Nanobody edits against an actinomycete cytoplasmic protein: questions and answers

The target is a cytoplasmic protein from Actinomycetes, possibly one domain of it: MLEYTDAPGDRTTEHEHPDSVMVTLSSFRRRLHAGDAYRDVDLPTGLARWLPAQRHSGENIGDTASHALFVELKDGGPARPDEARLGPE
The binder is a nanobody, numbered straight along its chain, and the first parent is: QVQLQESGGGLVQAGGSLRLSCVASGRVSSSNIFVWFRQAPGKERKFVAAILRKITFYAESVKGRFTISRDNAKNTVHLQMNSLKPEDTAVYYCHSVDLIDLKAYWGKGTQVTVSS

In silico complex, binder last:
């Protein structure tokens, strides 16, 4: 289980991550990059989302810190990925 | 399906201790993460501590003073709060996420008031 924090304006480089569950510990706003496209998302405190294994980057575009826990999964994700969001990682 | 009930809040003087409990009813397993949040008047809800199995995380402001623990036999999570300060005054909320189905639950909160 990994803890992630950043500040407004911070950006992660493109990287791969395994299947994981994100649990948000604060409210924050992120820009998620997929190729030349991006999507802006608001992430409220206490949200749980499945994140399938993928390669991406993200940026804190809000005015509050990003703060979340990531639980990495070895053999696949939970049964309901349809509300998964590309989180800070 | 899961209900969370916090208890153990109250009024305490600075330097004192309180022990909060969060009792879960319904289906809770070792795959549930439990998180304590707190909310002071006029402020947003803030992270305090989290536990999954035996792994714990703490907000920087409470490290060394607060201890989160879980009693699986009683489906209960505790927050031992020592060396309390007036800035710890808040409503404390228990939150749980089932990592298998991603269902999330909130308790109704318990008031902690620390007087100087």
């Amino acid at each position: 289980m990994l803890e992630y924090t950043d500040a407004p304006g911070d950006r992660t480089t493109e990287h791969e991550h395994p299947d994981s569950v994100m649990v948000t510990l604060s409210s924050f706003r992120r820009r998620l990059h997929a190729g030349d496209a991006y999507r802006d998302v608001d992430l409220p405190t206490g949200l749980a989302r499945w994140l399938p294994a993928q390669r991406h980057s993200g940026e804190n575009i809000g005015d509050t810190a990003s703060h979340a826990l990531f639980v990495e999964l070895k053999d696949g994700g939970p049964a309901r990925p349809d509300e998964a969001r590309l989180g800070p990682e | 399906q899961v209900q969370l009930q916090e208890s153990g809040g109250g009024l305490v003087q600075a330097g004192g201790s309180l022990r909060l409990s969060c009792v879960a009813s319904g289906r809770v397993s070792s795959s549930n993460i439990f998180v304590w949040f707190r909310q002071a008047p006029g402020k947003e809800r803030k992270f305090v501590a989290a536990i999954l199995r035996k792994i714990t995380f703490y907000a920087e402001s409470v490290k060394g003073r607060f201890t989160i623990s879980r009693d699986n036999a009683k489906n209960t999570v505790h927050l031992q709060m020592n060396s309390l300060k007036p800035e710890d005054t808040a409503v404390y909320y228990c939150h749980s996420v089932d990592l298998i189905d991603l269902k999330a639950y909130w308790g109704k909160g318990t008031q902690v008031t620390v007087s100087s």
Every structure and every effect described here is computed rather than measured: a structural model's predictions, likely but unverified.

1. Q: What happens when two CDR2 residues of the binder are edited together, A50→L plus F57→Y?
A: This variant is predicted to bind about as well as the parent, which stays in place. In the parent, A50 only grazes the target's L69, while F57 rests against M1, E3 and L69. L50 reaches both L25 and L69. Y57 keeps M1 and L69, loses E3, and its side chain hydrogen-bonds to the backbone of M1. The contacts don't explain why these additions bring no predicted gain.

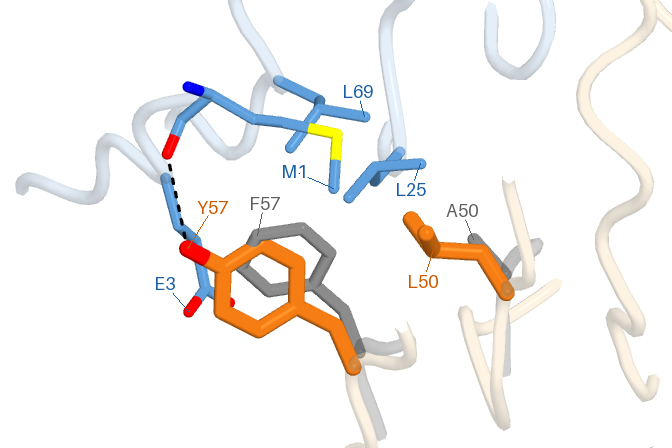
Binder edits A50→L and F57→Y, with old side chains in gray, new ones in orange and target residues M1, E3, L25 and L69 in blue. Throughout, dashed lines are the polar contacts of just the one model drawn; the discussion ignores those that don't recur across predictions.

2. Q: In CDR3, what does the edit L102→V do?
A: It is predicted to make the nanobody bind better, so V102 is carried into the new parent. L102 lies against the target's V21 and W50; V102 keeps both and adds A48 and R49. Valine is as nonpolar as leucine but smaller, which probably lets it settle more closely among these residues.

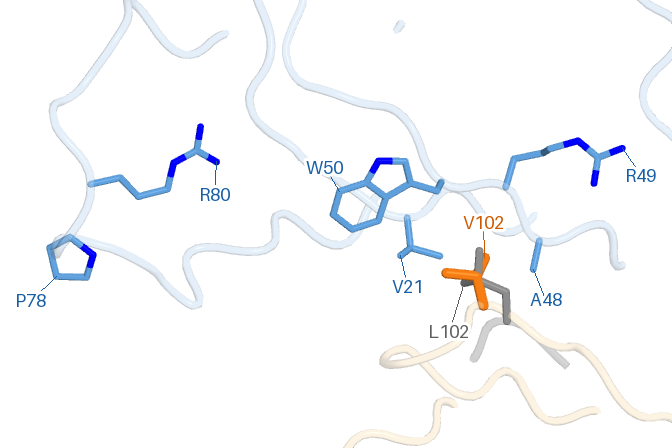
Binder edit L102→V, shown with target residues V21, A48, R49, W50, P78 and R80.

3. Q: How does the parent respond to I33→F in CDR1 plus L99→D in CDR3?
A: The variant is predicted to bind much worse, and the parent is kept. I33 touches the target's V71, and L99 sits against V21 and V71. With both edits the model no longer places the binder with confidence, so there are no new contacts to interpret. A likely reason is that D99 brings a negative charge to a nonpolar patch, though the pair doesn't show how much F33 contributes.

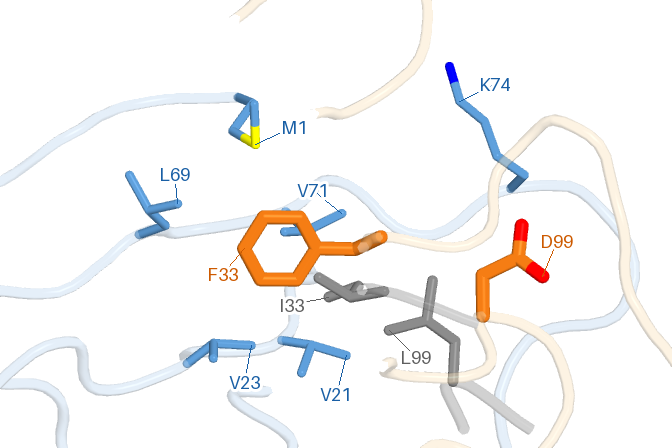
Binder edits I33→F and L99→D, shown with target residues M1, V21, V23, L69, V71 and K74.

4. Q: Can valine serve at two other binder positions, through I33→V in CDR1 plus A104→V in CDR3?
A: No real change is predicted in binding, and the parent stays. V33 has a weaker hold on the target's V71 than I33 did, as expected of a smaller side chain. V104 makes firmer contact with A48 than A104 did, but loses its light touch on G46. Nearby, V102 no longer reaches W50. These small gains and losses may roughly cancel.

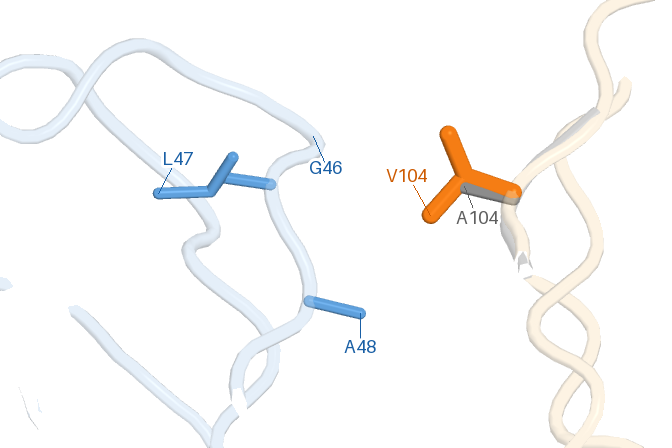
Binder edit A104→V, with the old binder laid onto the new pose and target residues G46, L47 and A48.

5. Q: What if position 102 in CDR3 receives a large aromatic side chain, V102→Y?
A: Binding is predicted to be worse, so V102 remains in the parent. Y102 still meets the target's V21 and W50 but gives up A48 and R49, and the binder's W106 loses its contact with G46. Tyrosine is probably too bulky to fit here as closely as valine does.

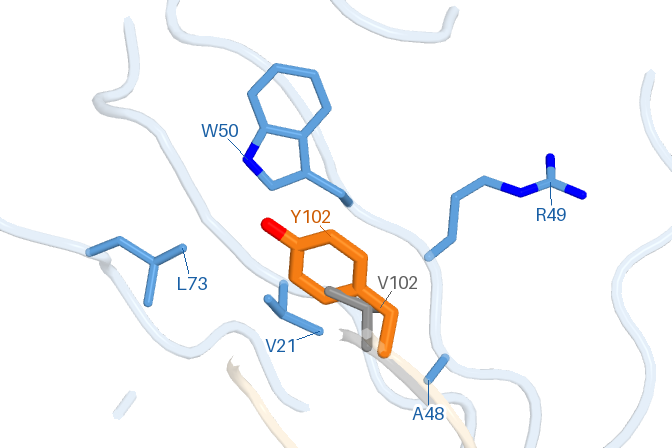
Binder edit V102→Y, shown with target residues V21, A48, R49, W50 and L73.

6. Q: Does the CDR2 edit I55→S, from a nonpolar residue to a small polar one, matter?
A: Hardly, by prediction: the variant binds about as well as the parent, which is retained. I55 rests against a single target residue, M1, and S55 merely brushes it. With so little contact at stake, a small effect is unsurprising.

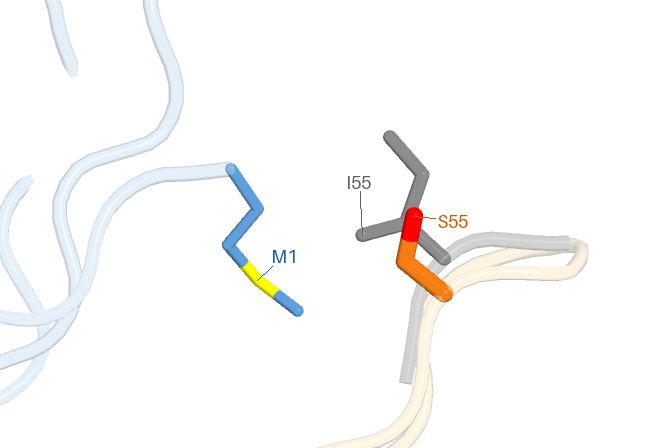
Binder edit I55→S, shown with target residue M1.

7. Q: What follows from two CDR3 edits made together, L99→D plus V102→P?
A: A much worse binder, according to the prediction, and the parent is unchanged. L99 had covered the target's V21 and V71, and V102 had covered V21, A48, R49 and W50. The model finds no trustworthy placement for the variant. Aspartate's charge is again a plausible cause beside nonpolar V21 and V71, but P102 could share the blame, since neither edit is tested alone.

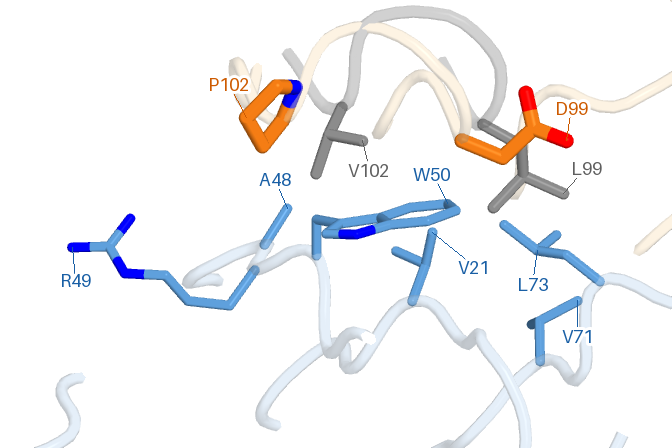
Binder edits L99→D and V102→P, with the variant laid onto the earlier design's pose and target residues V21, A48, R49, W50, V71 and L73.

8. Q: Two neighboring CDR3 residues, I100 and D101, have no steady contact with the target. What does I100→R plus D101→T do?
A: The variant is predicted to bind better and becomes the new parent. The backbone of R100 now hydrogen-bonds to the backbone of the target's A79, and T101 lightly touches P78. The new backbone bond may help, but it doesn't involve arginine's side chain, and the gain can't be divided between the two edits.

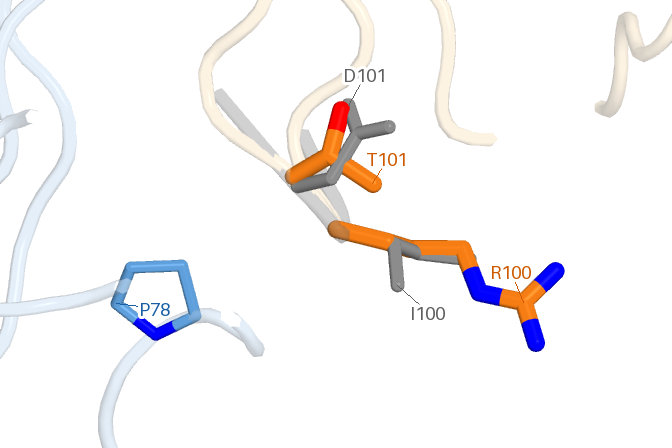
Binder edits I100→R and D101→T, with the old binder laid onto the new pose and target residue P78.

9. Q: What does reversing a charge in CDR3 do, with K103→D?
A: Nothing notable is predicted: the variant binds about as well as the parent, and K103 stays. Neither the lysine nor the aspartate holds any steady contact with the target, which probably explains why the swap matters so little.

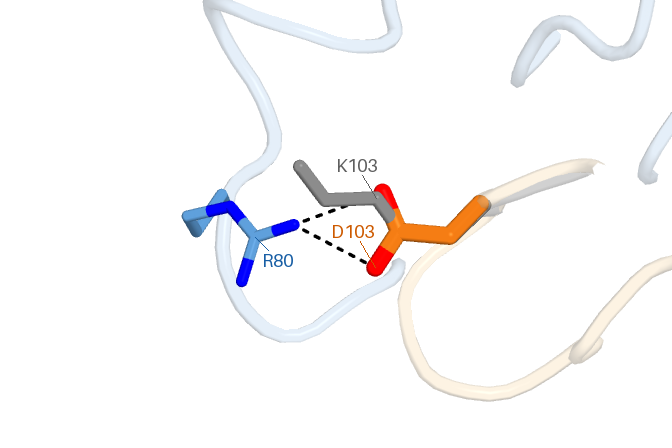
Binder edit K103→D, shown with target residue R80.

10. Q: How do R100→Y plus V102→L, both in CDR3, compare with the parent?
A: They are predicted to bind worse, so R100 and V102 are kept. Y100 rests against the target's P78 but loses the backbone hydrogen bond to A79. L102 keeps V21 and A84 and gains W50 and R80, while giving up A48, R49 and P78. Leucine's larger size may again suit this spot less well than valine's, although the change at position 100 is mixed into the result.

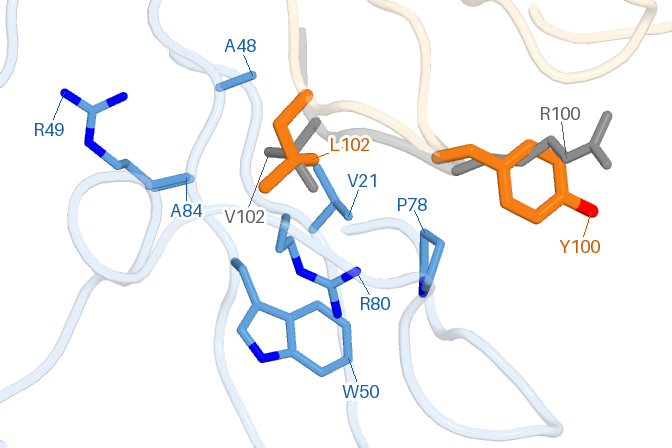
Binder edits R100→Y and V102→L, shown with target residues V21, A48, R49, W50, P78, R80 and A84.

11. Q: Would tryptophan at two positions, I33→W in CDR1 plus A104→W in CDR3, change the picture?
A: Yes: the variant is predicted to bind much worse, and the parent stands. Yet the contacts look richer. W33 lies against the target's M1, V23, L69 and V71, where I33 only skimmed V23 and V71, and W104 meets L47 and A48. The contacts therefore don't explain the loss; crowding by two very large side chains is one possibility.

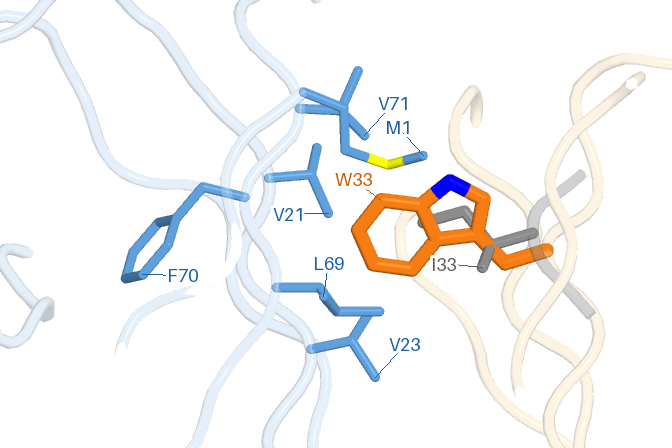
Binder edit I33→W, shown with target residues M1, V21, V23, L69, F70 and V71.

12. Q: What if L99 in CDR3 gives way to a smaller nonpolar residue, L99→P?
A: Binding is predicted to be about the same, and the parent keeps L99. P99 has only slight contact with the target's V21 and L73, whereas L99 sat firmly against V21 and V71. I33 now makes firmer contact with V71, which may make up for part of the loss.

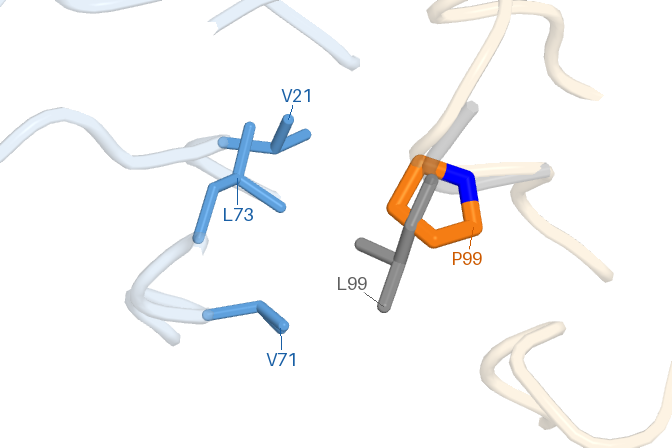
Binder edit L99→P, shown with target residues V21, V71 and L73.

13. Q: In CDR2, what does I55→S do when joined by F57→I?
A: The pair is predicted to bind better, and both edits pass into the new parent. S55 still rests against the target's M1, as I55 did. I57 keeps M1 and E3 but lets go of L69, so the contact list doesn't account for the gain. I55→S alone made little difference in an earlier parent, which points toward F57→I or the combination without proving either.

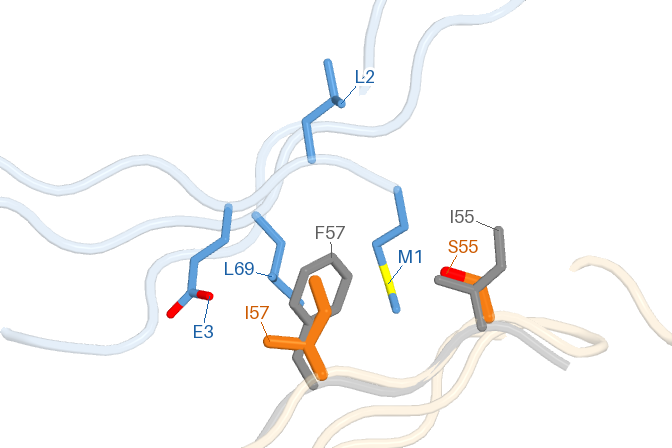
Binder edits I55→S and F57→I, shown with target residues M1, L2, E3 and L69.

14. Q: What is the effect of I33→V in CDR1 plus S55→F in CDR2?
A: The variant is predicted to bind worse, leaving the parent as it was. V33 lightly touches the target's L69 and V71, losing I33's faint contacts with M1 and V23. F55, despite its size, has less hold on M1 than S55 had, and I57 trades M1 for L69. The bulky phenylalanine may disturb the contacts around M1, but the edits aren't separated.

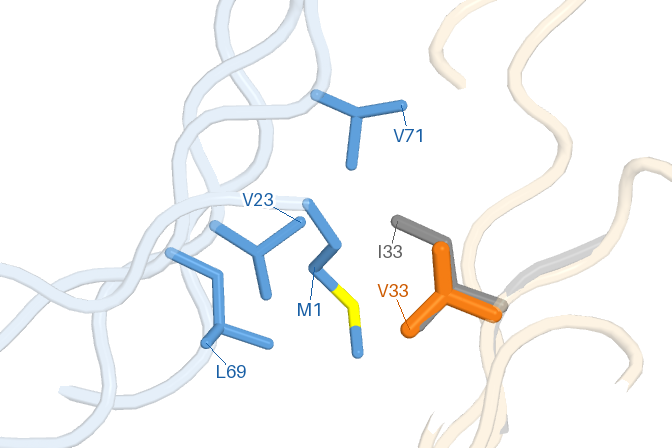
Binder edit I33→V, shown with target residues M1, V23, L69 and V71.

15. Q: What do V35→R in CDR1 plus L52→F in CDR2 do?
A: They are predicted to make binding much worse, and the parent is kept. V35 lightly touches the target's L25, and L52 sits against M1 and V71. The model can't settle the variant in a reliable position. Putting arginine's charge near nonpolar L25 is a likely problem, though F52 may contribute.

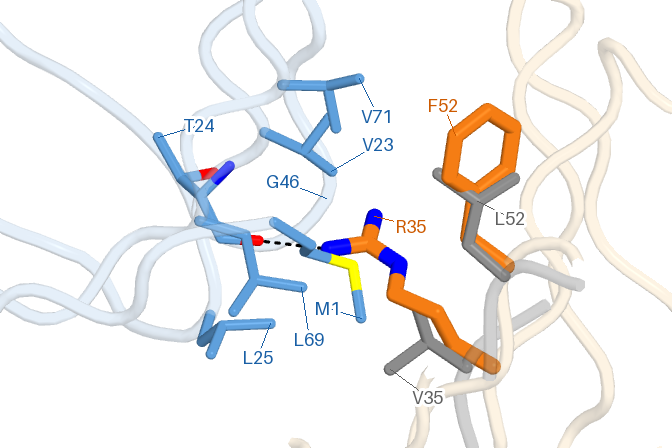
Binder edits V35→R and L52→F, shown with target residues M1, V23, T24, L25, G46, L69 and V71.

16. Q: What happens in CDR3 with R100→G plus T101→V?
A: The variant is predicted to bind worse, so R100 and T101 stay. Both had light contacts with the target, R100 with P78 and A79, T101 with P78 and P81. G100 and V101 have no steady ones, and V102 loses A84, though I33 gains firmer contact with V71. The lost contacts around P78 are a plausible reason, shared between the two edits.

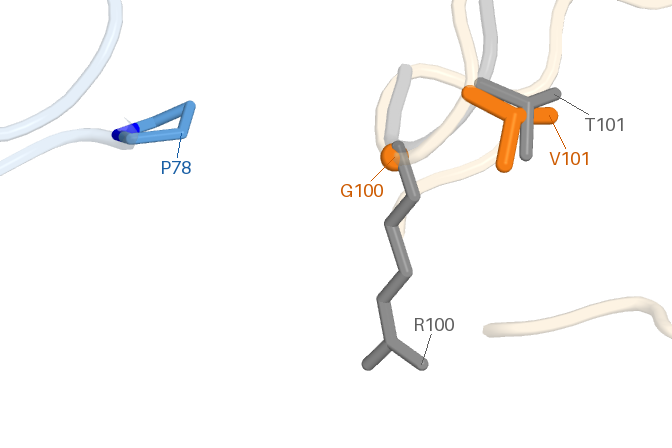
Binder edits R100→G and T101→V, shown with target residue P78.

The best design overall is the parent left standing after this last comparison. It carries L102→V, I100→R, D101→T, I55→S and F57→I, and is predicted to bind much better than the starting nanobody: QVQLQESGGGLVQAGGSLRLSCVASGRVSSSNIFVWFRQAPGKERKFVAAILRKSTIYAESVKGRFTISRDNAKNTVHLQMNSLKPEDTAVYYCHSVDLRTVKAYWGKGTQVTVSS

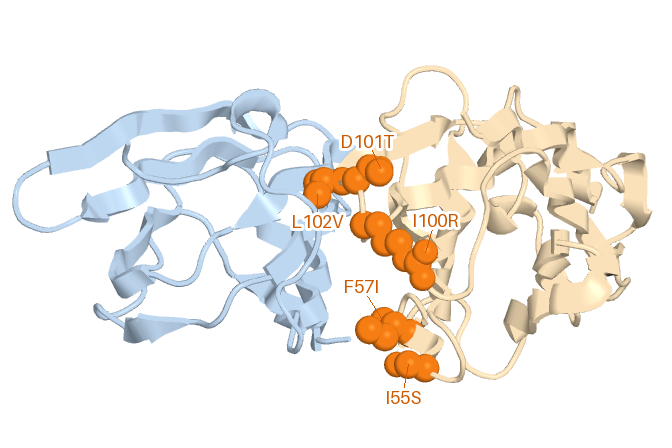
The whole final complex, with the target in pale blue, the binder in pale orange and the side chains that differ from the start as orange spheres.

Q: What does this target want from a binder?
A: The predictions favor a mostly nonpolar surface with side chains of the right size. In CDR3, position 102 is the clearest case: valine, touching V21, A48, R49, W50, P78 and A84, is favored over leucine and tyrosine. Position 99, facing V21 and V71, tolerates leucine or proline, while both variants with aspartate there fare much worse, each alongside another edit. At 100 and 101, arginine and threonine are favored as a pair near P78 and A79.

In CDR2, S55 and I57 work together near M1 and E3, and L52 covers M1 and V71. In CDR1, isoleucine at 33 is a safe choice; valine may serve, but the variants with phenylalanine or tryptophan there do much worse in company with other edits. F37, F47, H95, V97 and W106 also line the modelled interface, around L25, T45, G46, A48, V23 and H67, but none was edited, so their needs remain untested. What to avoid, with the doubt that paired edits leave, is charge facing the nonpolar patches and extra bulk where a small side chain already fits. More contacts alone don't guarantee a better prediction.